Biochemist: The target is the MalK-like OB fold domain-containing protein from Parathalassolituus penaei.

Target sequence: MNFIPCRLVGKGTEIMAEVQDAFGRVQYLPVPNPRALASMSGKDVILGLRPEKITEPLQHKEQEPLISHLQLKVLVTEPTGADTMLVSELNGEQVDCRVGPRFGVKPGEITDLMLDMSLAVFFDPQTGARLDRA

Starting nanobody: QVQLVETGGGLVQPGGSLRLSCAASGFTLSDYMMGWARQVPGKGLEWVSYIDTDGDSDYQDSVKGRFTISRDNAKSTVYLQMNSLKPEDTAVYYCATLAGLFSRKRTAGSWGQGTQVTVSS

Predicted complex (target, then binder):
Amino acid sequence: MNFIPCRLVGKGTEIMAEVQDAFGRVQYLPVPNPRALASMSGKDVILGLRPEKITEPLQHKEQEPLISHLQLKVLVTEPTGADTMLVSELNGEQVDCRVGPRFGVKPGEITDLMLDMSLAVFFDPQTGARLDRA
Amino acid sequence: QVQLVETGGGLVQPGGSLRLSCAASGFTLSDYMMGWARQVPGKGLEWVSYIDTDGDSDYQDSVKGRFTISRDNAKSTVYLQMNSLKPEDTAVYYCATLAGLFSRKRTAGSWGQGTQVTVSS
């Protein structure tokens, strides 16, 4: 589980998670339970996202509603045989990602990574209480 | 003033079991999500499991189905039942609040001192 500090913002009628990519550009991630977070606009939160939900772009998943793309800097690569573990950085935190065993990225490169937000969870940064429980 | 103390580590053979305990003081445990992390030799700190205030839990894939986190709020204690232990589970295990887990830093009151688990024949 990656634990990523971010801020919740209102984008139109939707609440979204605000992050910065490798170029410092503001990007907005969809949240899986926006009704549970509706009153939290402008609040700092912790995003919980599993490494398996941050991958190389997968064409068969591009149509899913909770998919986002970010340009992230690769800090470390560690081949494991069945896949490759990447360490990248998001919002000042190191994040673990899982990519295919032949995904050809090197430390120091900025690459397009796909985030599957369907099982993302959100926590209160002060107490650790889960915020997105219905 | 927040204090977490882990116990229950030790040496065990592959396939064996251990139960870790985390005694909490200085805060109301029932108000906080709690978790376990481990320091594997030669690797960084990694999360193992968390349990929220309602008792819902989640696990790292490598331990899912083998480990069970639980809480007893009346005793201010969190447990980690570890079954079917493997040599790769060898680590120092830490109890932490979620705030301690997301910082990836050990700070006084956010993490315990840890308990060594060694799985070896």
């Amino acid at each position: 589980m990656n634990f990523i500090p971010c801020r919740l913002v209102g984008k139109g009628t939707e609440i979204m998670a605000e992050v910065q990519d490798a170029f410092g550009r503001v990007q907005y991630l969809p949240v899986p339970n926006p009704r549970a977070l509706a009153s939290m606009s402008g609040k700092d939160v912790i995003l919980g996202l599993r490494p398996e939900k941050i991958t190389e772009p997968l064409q068969h998943k591009e149509q899913e509603p909770l998919i986002s793309h970010l340009q992230l800097k690769v800090l470390v690569t560690e081949p494991t045989g069945a896949d490759t573990m990447l360490v990248s950085e998001l919002n000042g935190e190191q994040v673990d990602c899982r990519v295919g065993p032949r995904f050809g990225v090197k430390p120091g490169e900025i690459t397009d990574l796909m985030l599957d937000m369907s099982l993302a969870v959100f926590f209160d940064p002060q107490t650790g209480a889960r915020l997105d429980r219905a | 003033q927040v204090q977490l103390v882990e116990t229950g580590g030790g040496l065990v053979q592959p396939g064996g079991s251990l139960r870790l305990s985390c005694a909490a003081s200085g805060f109301t445990l029932s108000d906080y999500m709690m978790g376990w992390a481990r320091q594997v030799p030669g690797k960084g700190l990694e999360w193992v499991s968390y349990i929220d205030t309602d008792g819902d839990s989640d696990y790292q894939d490598s331990v899912k189905g083998r480990f069970t986190i639980s809480r007893d709020n009346a005793k201010s204690t969190v447990y980690l039942q570890m079954n079917s232990l493997k040599p790769e589970d060898t680590a120092v295990y830490y109890c932490a609040t979620l705030a301690g887990l997301f910082s990836r830093k050990r700070t006084a009151g956010s993490w315990g001192q840890g308990t060594q688990v060694t799985v070896s024949s």

Structural biologist: All structures and effects here come from a prediction model, and real binding may differ.

Biochemist: Numbering sequentially along each chain, the first trial is Y59G in the nanobody's CDR2. What happens?

Structural biologist: Y59 hydrogen-bonds through its backbone to target R50. The predicted effect is negative, and the variant cannot be placed reliably. Glycine keeps that backbone, but its flexibility may unsettle the segment.

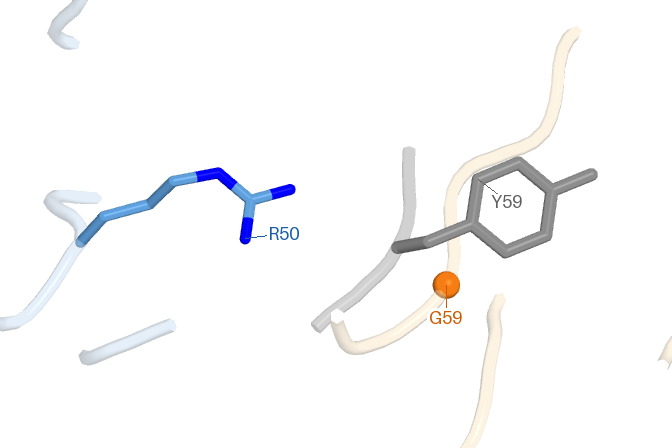
Y59G beside target R50, with old side chains gray, new ones orange and target residues blue. Each close-up shows one of several predicted models, with close polar atoms joined by dashes; the text follows the consensus of the predictions, so the two can differ.

Biochemist: What about Y59W with D31E in CDR1?

Structural biologist: Y59 has that bond to target R50, while D31 grazes target T127. Predicted affinity falls. The pose is uncertain, and neither substitution can be blamed separately.

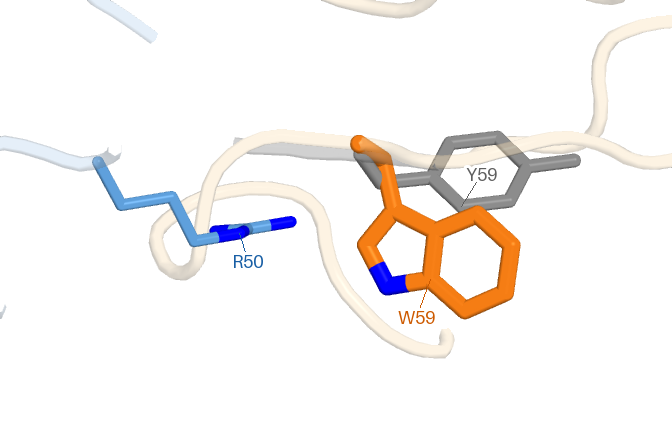
Y59W overlaid on the incumbent's pose near target R50.

Biochemist: And Y50D in CDR2?

Structural biologist: Y50 rests against target F123. The modelled interaction gets weaker, with no dependable pose. A short, charged side chain is probably a poor partner for that nonpolar ring.

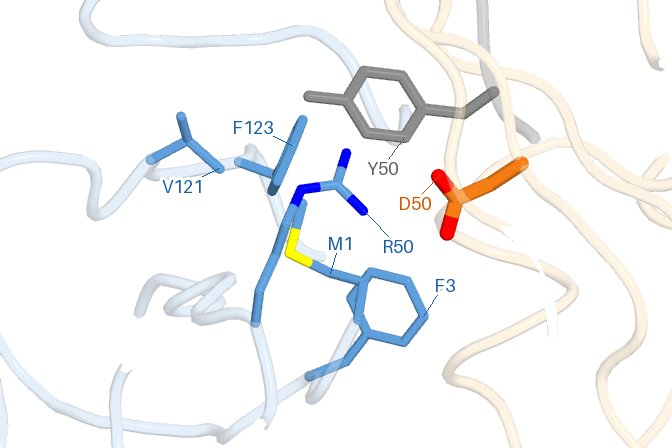
Y50D with target M1, F3, R50, V121 and F123.

Biochemist: How does L101P in CDR3 fare?

Structural biologist: L101 only brushes target F3. Predicted affinity falls, and the placement becomes doubtful. So light a contact explains little, though proline may restrict the loop's shape.

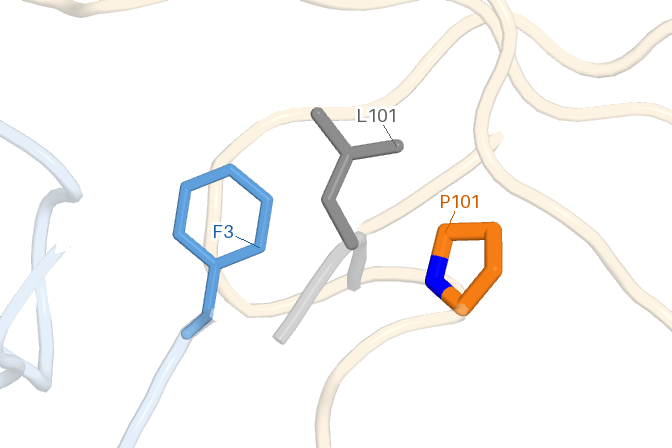
L101P next to target F3.

Biochemist: Also in CDR3, what do S103G and T107D do together?

Structural biologist: Neither original residue touches the target consistently. The predicted effect is negative and the pose unresolved. The contacts offer no explanation.

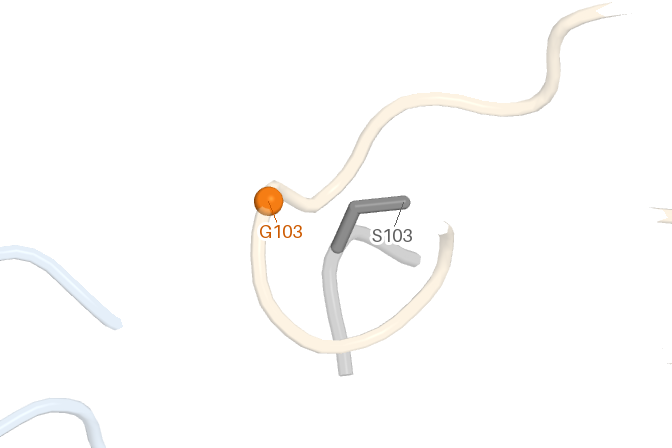
S103G overlaid on the incumbent's pose, with no target residue close enough to draw.

Biochemist: What about L101F with R104N?

Structural biologist: L101 skims target F3, and R104 forms a salt bridge with target D96. The modelled interaction gets weaker, without a reliable pose. Losing the charge pair could matter, as could the bulkier ring.

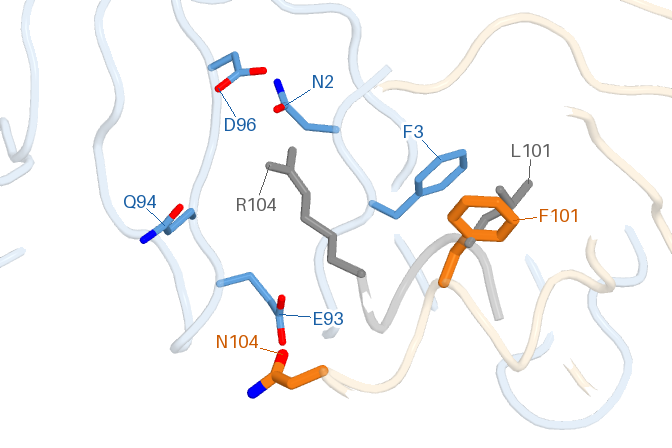
R104N and L101F overlaid on the incumbent's pose near target N2, F3, E93, Q94 and D96.

Biochemist: Next is Y50W with T53I, both in CDR2.

Structural biologist: Y50 lies against target F123, while T53 has no lasting contact. Predicted affinity rises, making this the incumbent. W50 keeps F123, and I53 makes no consistent contact. Binder M33 gains target A129 and R130, and binder W47 gains target F3. Binder L98 loses target G128, and the salt bridge from R104 goes. The broader ring may suit the nonpolar patch, but this trial does not isolate it.

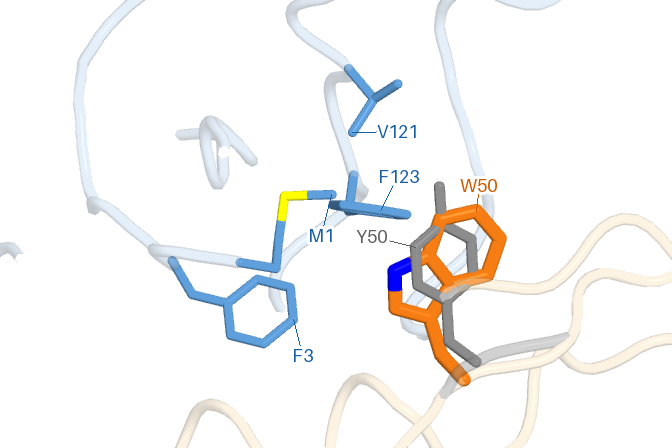
Y50W among target M1, F3, V121 and F123.

Biochemist: What follows from M33G in CDR1 with T107E in CDR3?

Structural biologist: M33 contacts target F123, G128, A129 and R130, while T107 has no regular partner. The predicted effect is positive, and both substitutions carry forward. G33 makes a backbone-to-backbone hydrogen bond with target T127, and E107 stays unengaged. Binder Y32 replaces A99 against T127, while binder D56 and L98 settle against target R133 and G128, respectively. Removing methionine may let the backbones approach, though E107 could contribute too.

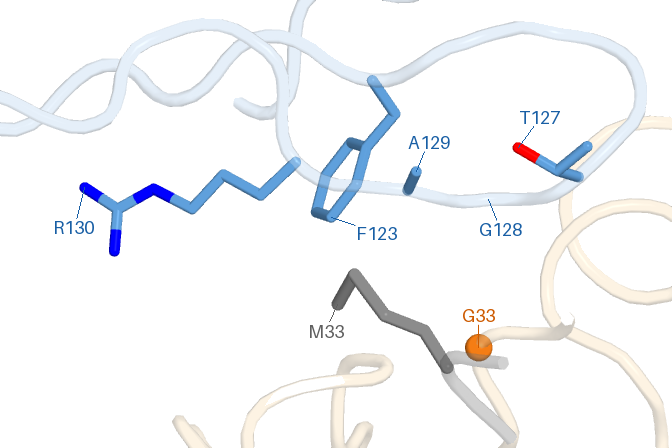
M33G with target F123, T127, G128, A129 and R130.

Biochemist: And D58P in CDR2 with L98P in CDR3?

Structural biologist: D58 forms a salt bridge with target R50, and L98 leans on target F123 and G128. Predicted affinity falls sharply, and no trustworthy pose emerges. The pair removes a charge partner, and either proline could distort the backbone.

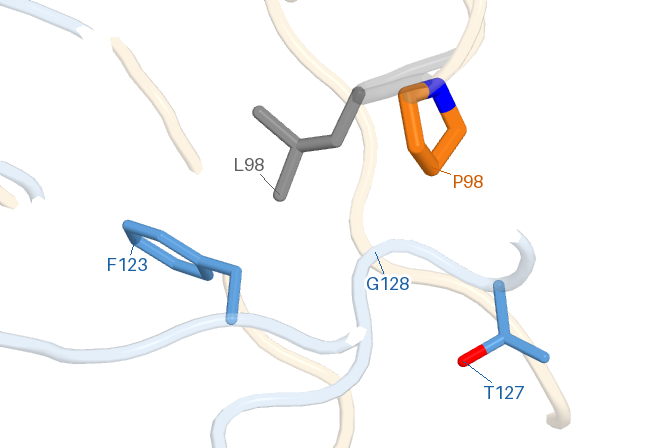
L98P near target F123, T127 and G128.

Biochemist: What about L98G alone?

Structural biologist: This removes the same leucine from target F123 and G128. The modelled interaction gets much stronger, giving a new incumbent. G98 only grazes G128. Binder D52 gains a hydrogen bond to target R130's backbone, and binder I53 meets target R133, while binder D56 loses its packing and salt bridge there. Leucine's bulk or glycine's flexibility probably governs how well CDR2 can seat.

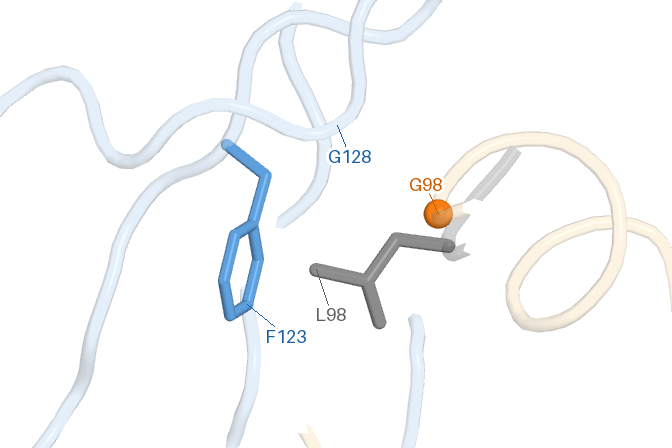
L98G beside target F123 and G128.

Biochemist: How do W50L and L101F fare together?

Structural biologist: W50 covers target V121 and F123, and L101 lightly touches target F3. The predicted effect is strongly negative, with the pose uncertain. Leucine may cover too little of the patch, although L101F also appeared in an earlier losing pair.

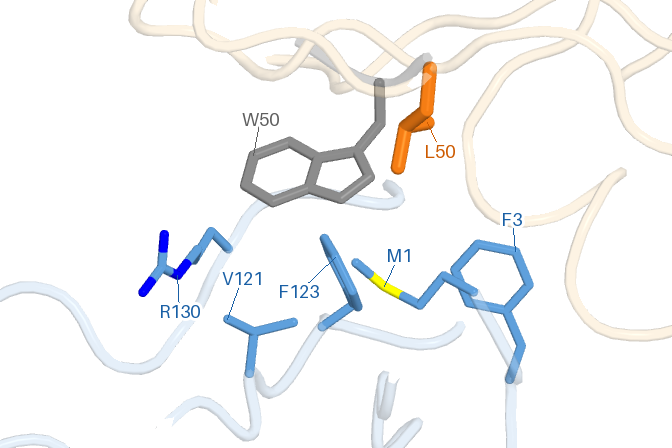
W50L with target M1, F3, V121, F123 and R130.

Biochemist: And W50Y with M34I in CDR1?

Structural biologist: W50 sits on target V121 and F123, while M34 has no persistent target contact. Predicted affinity falls. Y50 contacts target F123, G128 and R130 and hydrogen-bonds to G128's backbone, but misses V121. I34 stays unengaged, and binder D56 loses its salt bridge with R130. Tryptophan's nonpolar coverage may be worth more than the added bond, though M34I clouds the comparison.

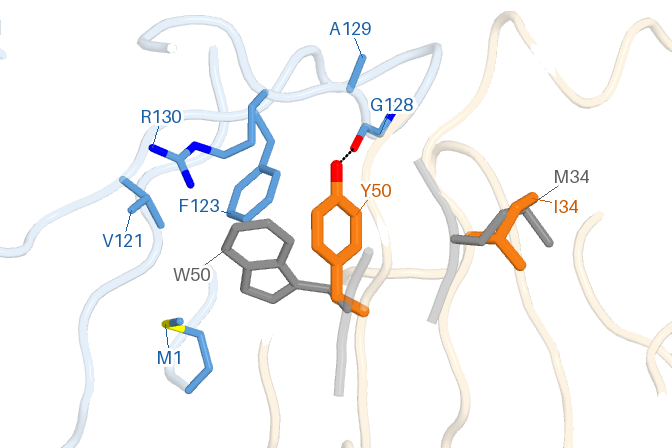
W50Y and M34I with target M1, V121, F123, G128, A129 and R130.

Biochemist: What happens with G33Q and L101I?

Structural biologist: G33 bonds to target T127's backbone, and L101 brushes target F3. The modelled interaction gets much weaker, and the placement is unreliable. Glutamine may crowd the close backbone approach, but isoleucine could share the blame.

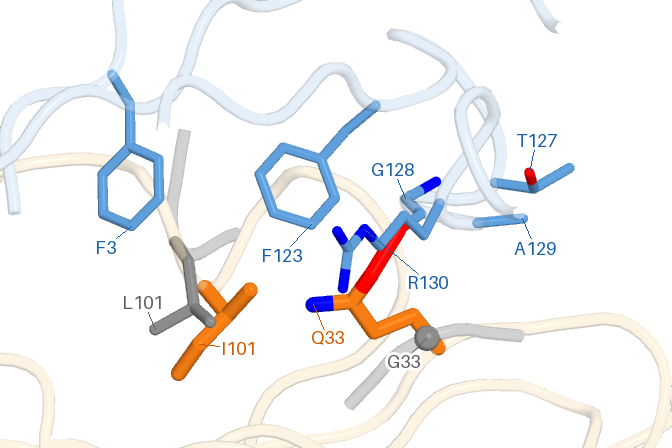
G33Q and L101I with target F3, F123, T127, G128, A129 and R130.

Biochemist: What about D52T in CDR2?

Structural biologist: D52 nestles against target R130, hydrogen-bonds to its backbone and forms a salt bridge with target R133. Predicted affinity falls steeply, leaving no dependable pose. Threonine can hydrogen-bond but has no charge, so the carboxylate likely matters.

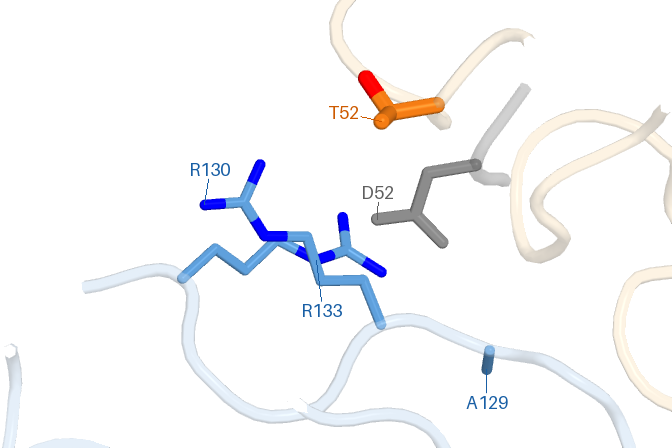
D52T near target A129, R130 and R133.

Biochemist: And D52S with D56N?

Structural biologist: D52 engages target R130 and R133, and D56 forms a salt bridge with R130. The predicted effect is strongly negative, and the pose doubtful. Both replacements are polar but neutral, presumably leaving the arginines short of charge partners.

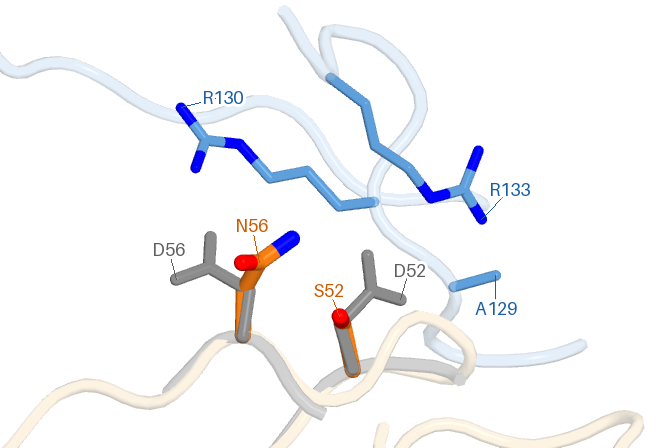
D52S and D56N overlaid on the incumbent's pose near target A129, R130 and R133.

Biochemist: How about D52Y with I53Y?

Structural biologist: D52 holds those same arginines, and I53 lies against target R133. The modelled interaction gets far weaker, with no reliable placement. Losing the carboxylate again fits, and the rings may add crowding.

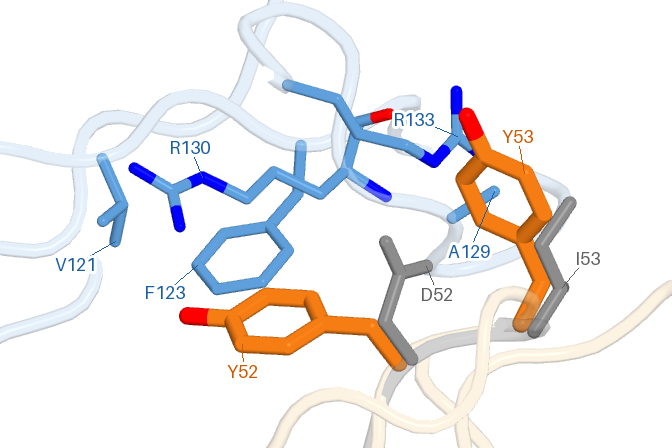
D52Y and I53Y overlaid on the incumbent's pose near target V121, F123, A129, R130 and R133.

Biochemist: And I53E with R104N?

Structural biologist: I53 contacts target R133, and R104 now hydrogen-bonds to target Q94's backbone. Predicted affinity falls. E53 touches target A129, bonds to R130's backbone and forms a salt bridge with R133, while N104 disengages. Binder D52 trades its bond to R130's backbone for a salt bridge, binder D54 gains packing and a salt bridge with R133, and binder D56 loses its bridge to R130. The extra acid may merely reshuffle partners, or the loss at 104 may outweigh any gain.

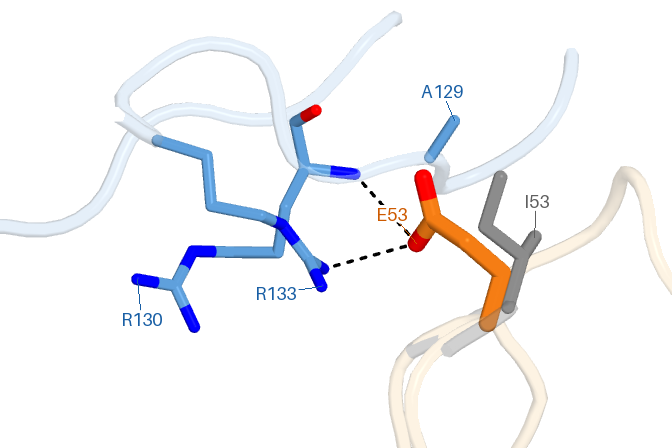
I53E with target A129, R130 and R133.

Biochemist: Which design comes out best overall?

Structural biologist: The one carrying M33G, Y50W, T53I, L98G and T107E. Its interface is confidently modelled, and its predicted affinity is far above the start's.

Final nanobody: QVQLVETGGGLVQPGGSLRLSCAASGFTLSDYGMGWARQVPGKGLEWVSWIDIDGDSDYQDSVKGRFTISRDNAKSTVYLQMNSLKPEDTAVYYCATGAGLFSRKREAGSWGQGTQVTVSS

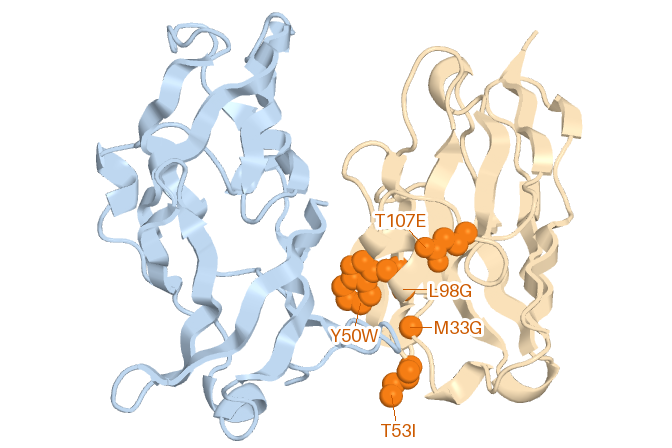
The final complex, target pale blue and binder pale orange, with side chains that differ from the start as orange spheres.

Biochemist: So what does this target want from a binder?

Structural biologist: The predictions favor large aromatics on its nonpolar surface: binder W50 over target V121 and F123, framework W47 against target M1 and F3, and binder F102 across target F3, I46, F123, P125 and G128. Positions 47 and 102 were never varied.

They also favor acids facing its arginines, most clearly binder D52 at target R130 and R133. Binder D56 pairs with R130, and binder D58 and D61 with target R50, which binder Y59's backbone also holds. Near target T127 and G128, they favor making room, with glycine at binder 98 and probably 33.

They disfavor neutralizing binder D52, shrinking the aromatics at 50 or 59, and proline at 101. Replacing binder R104 also looks unhelpful, though it was only tried in pairs.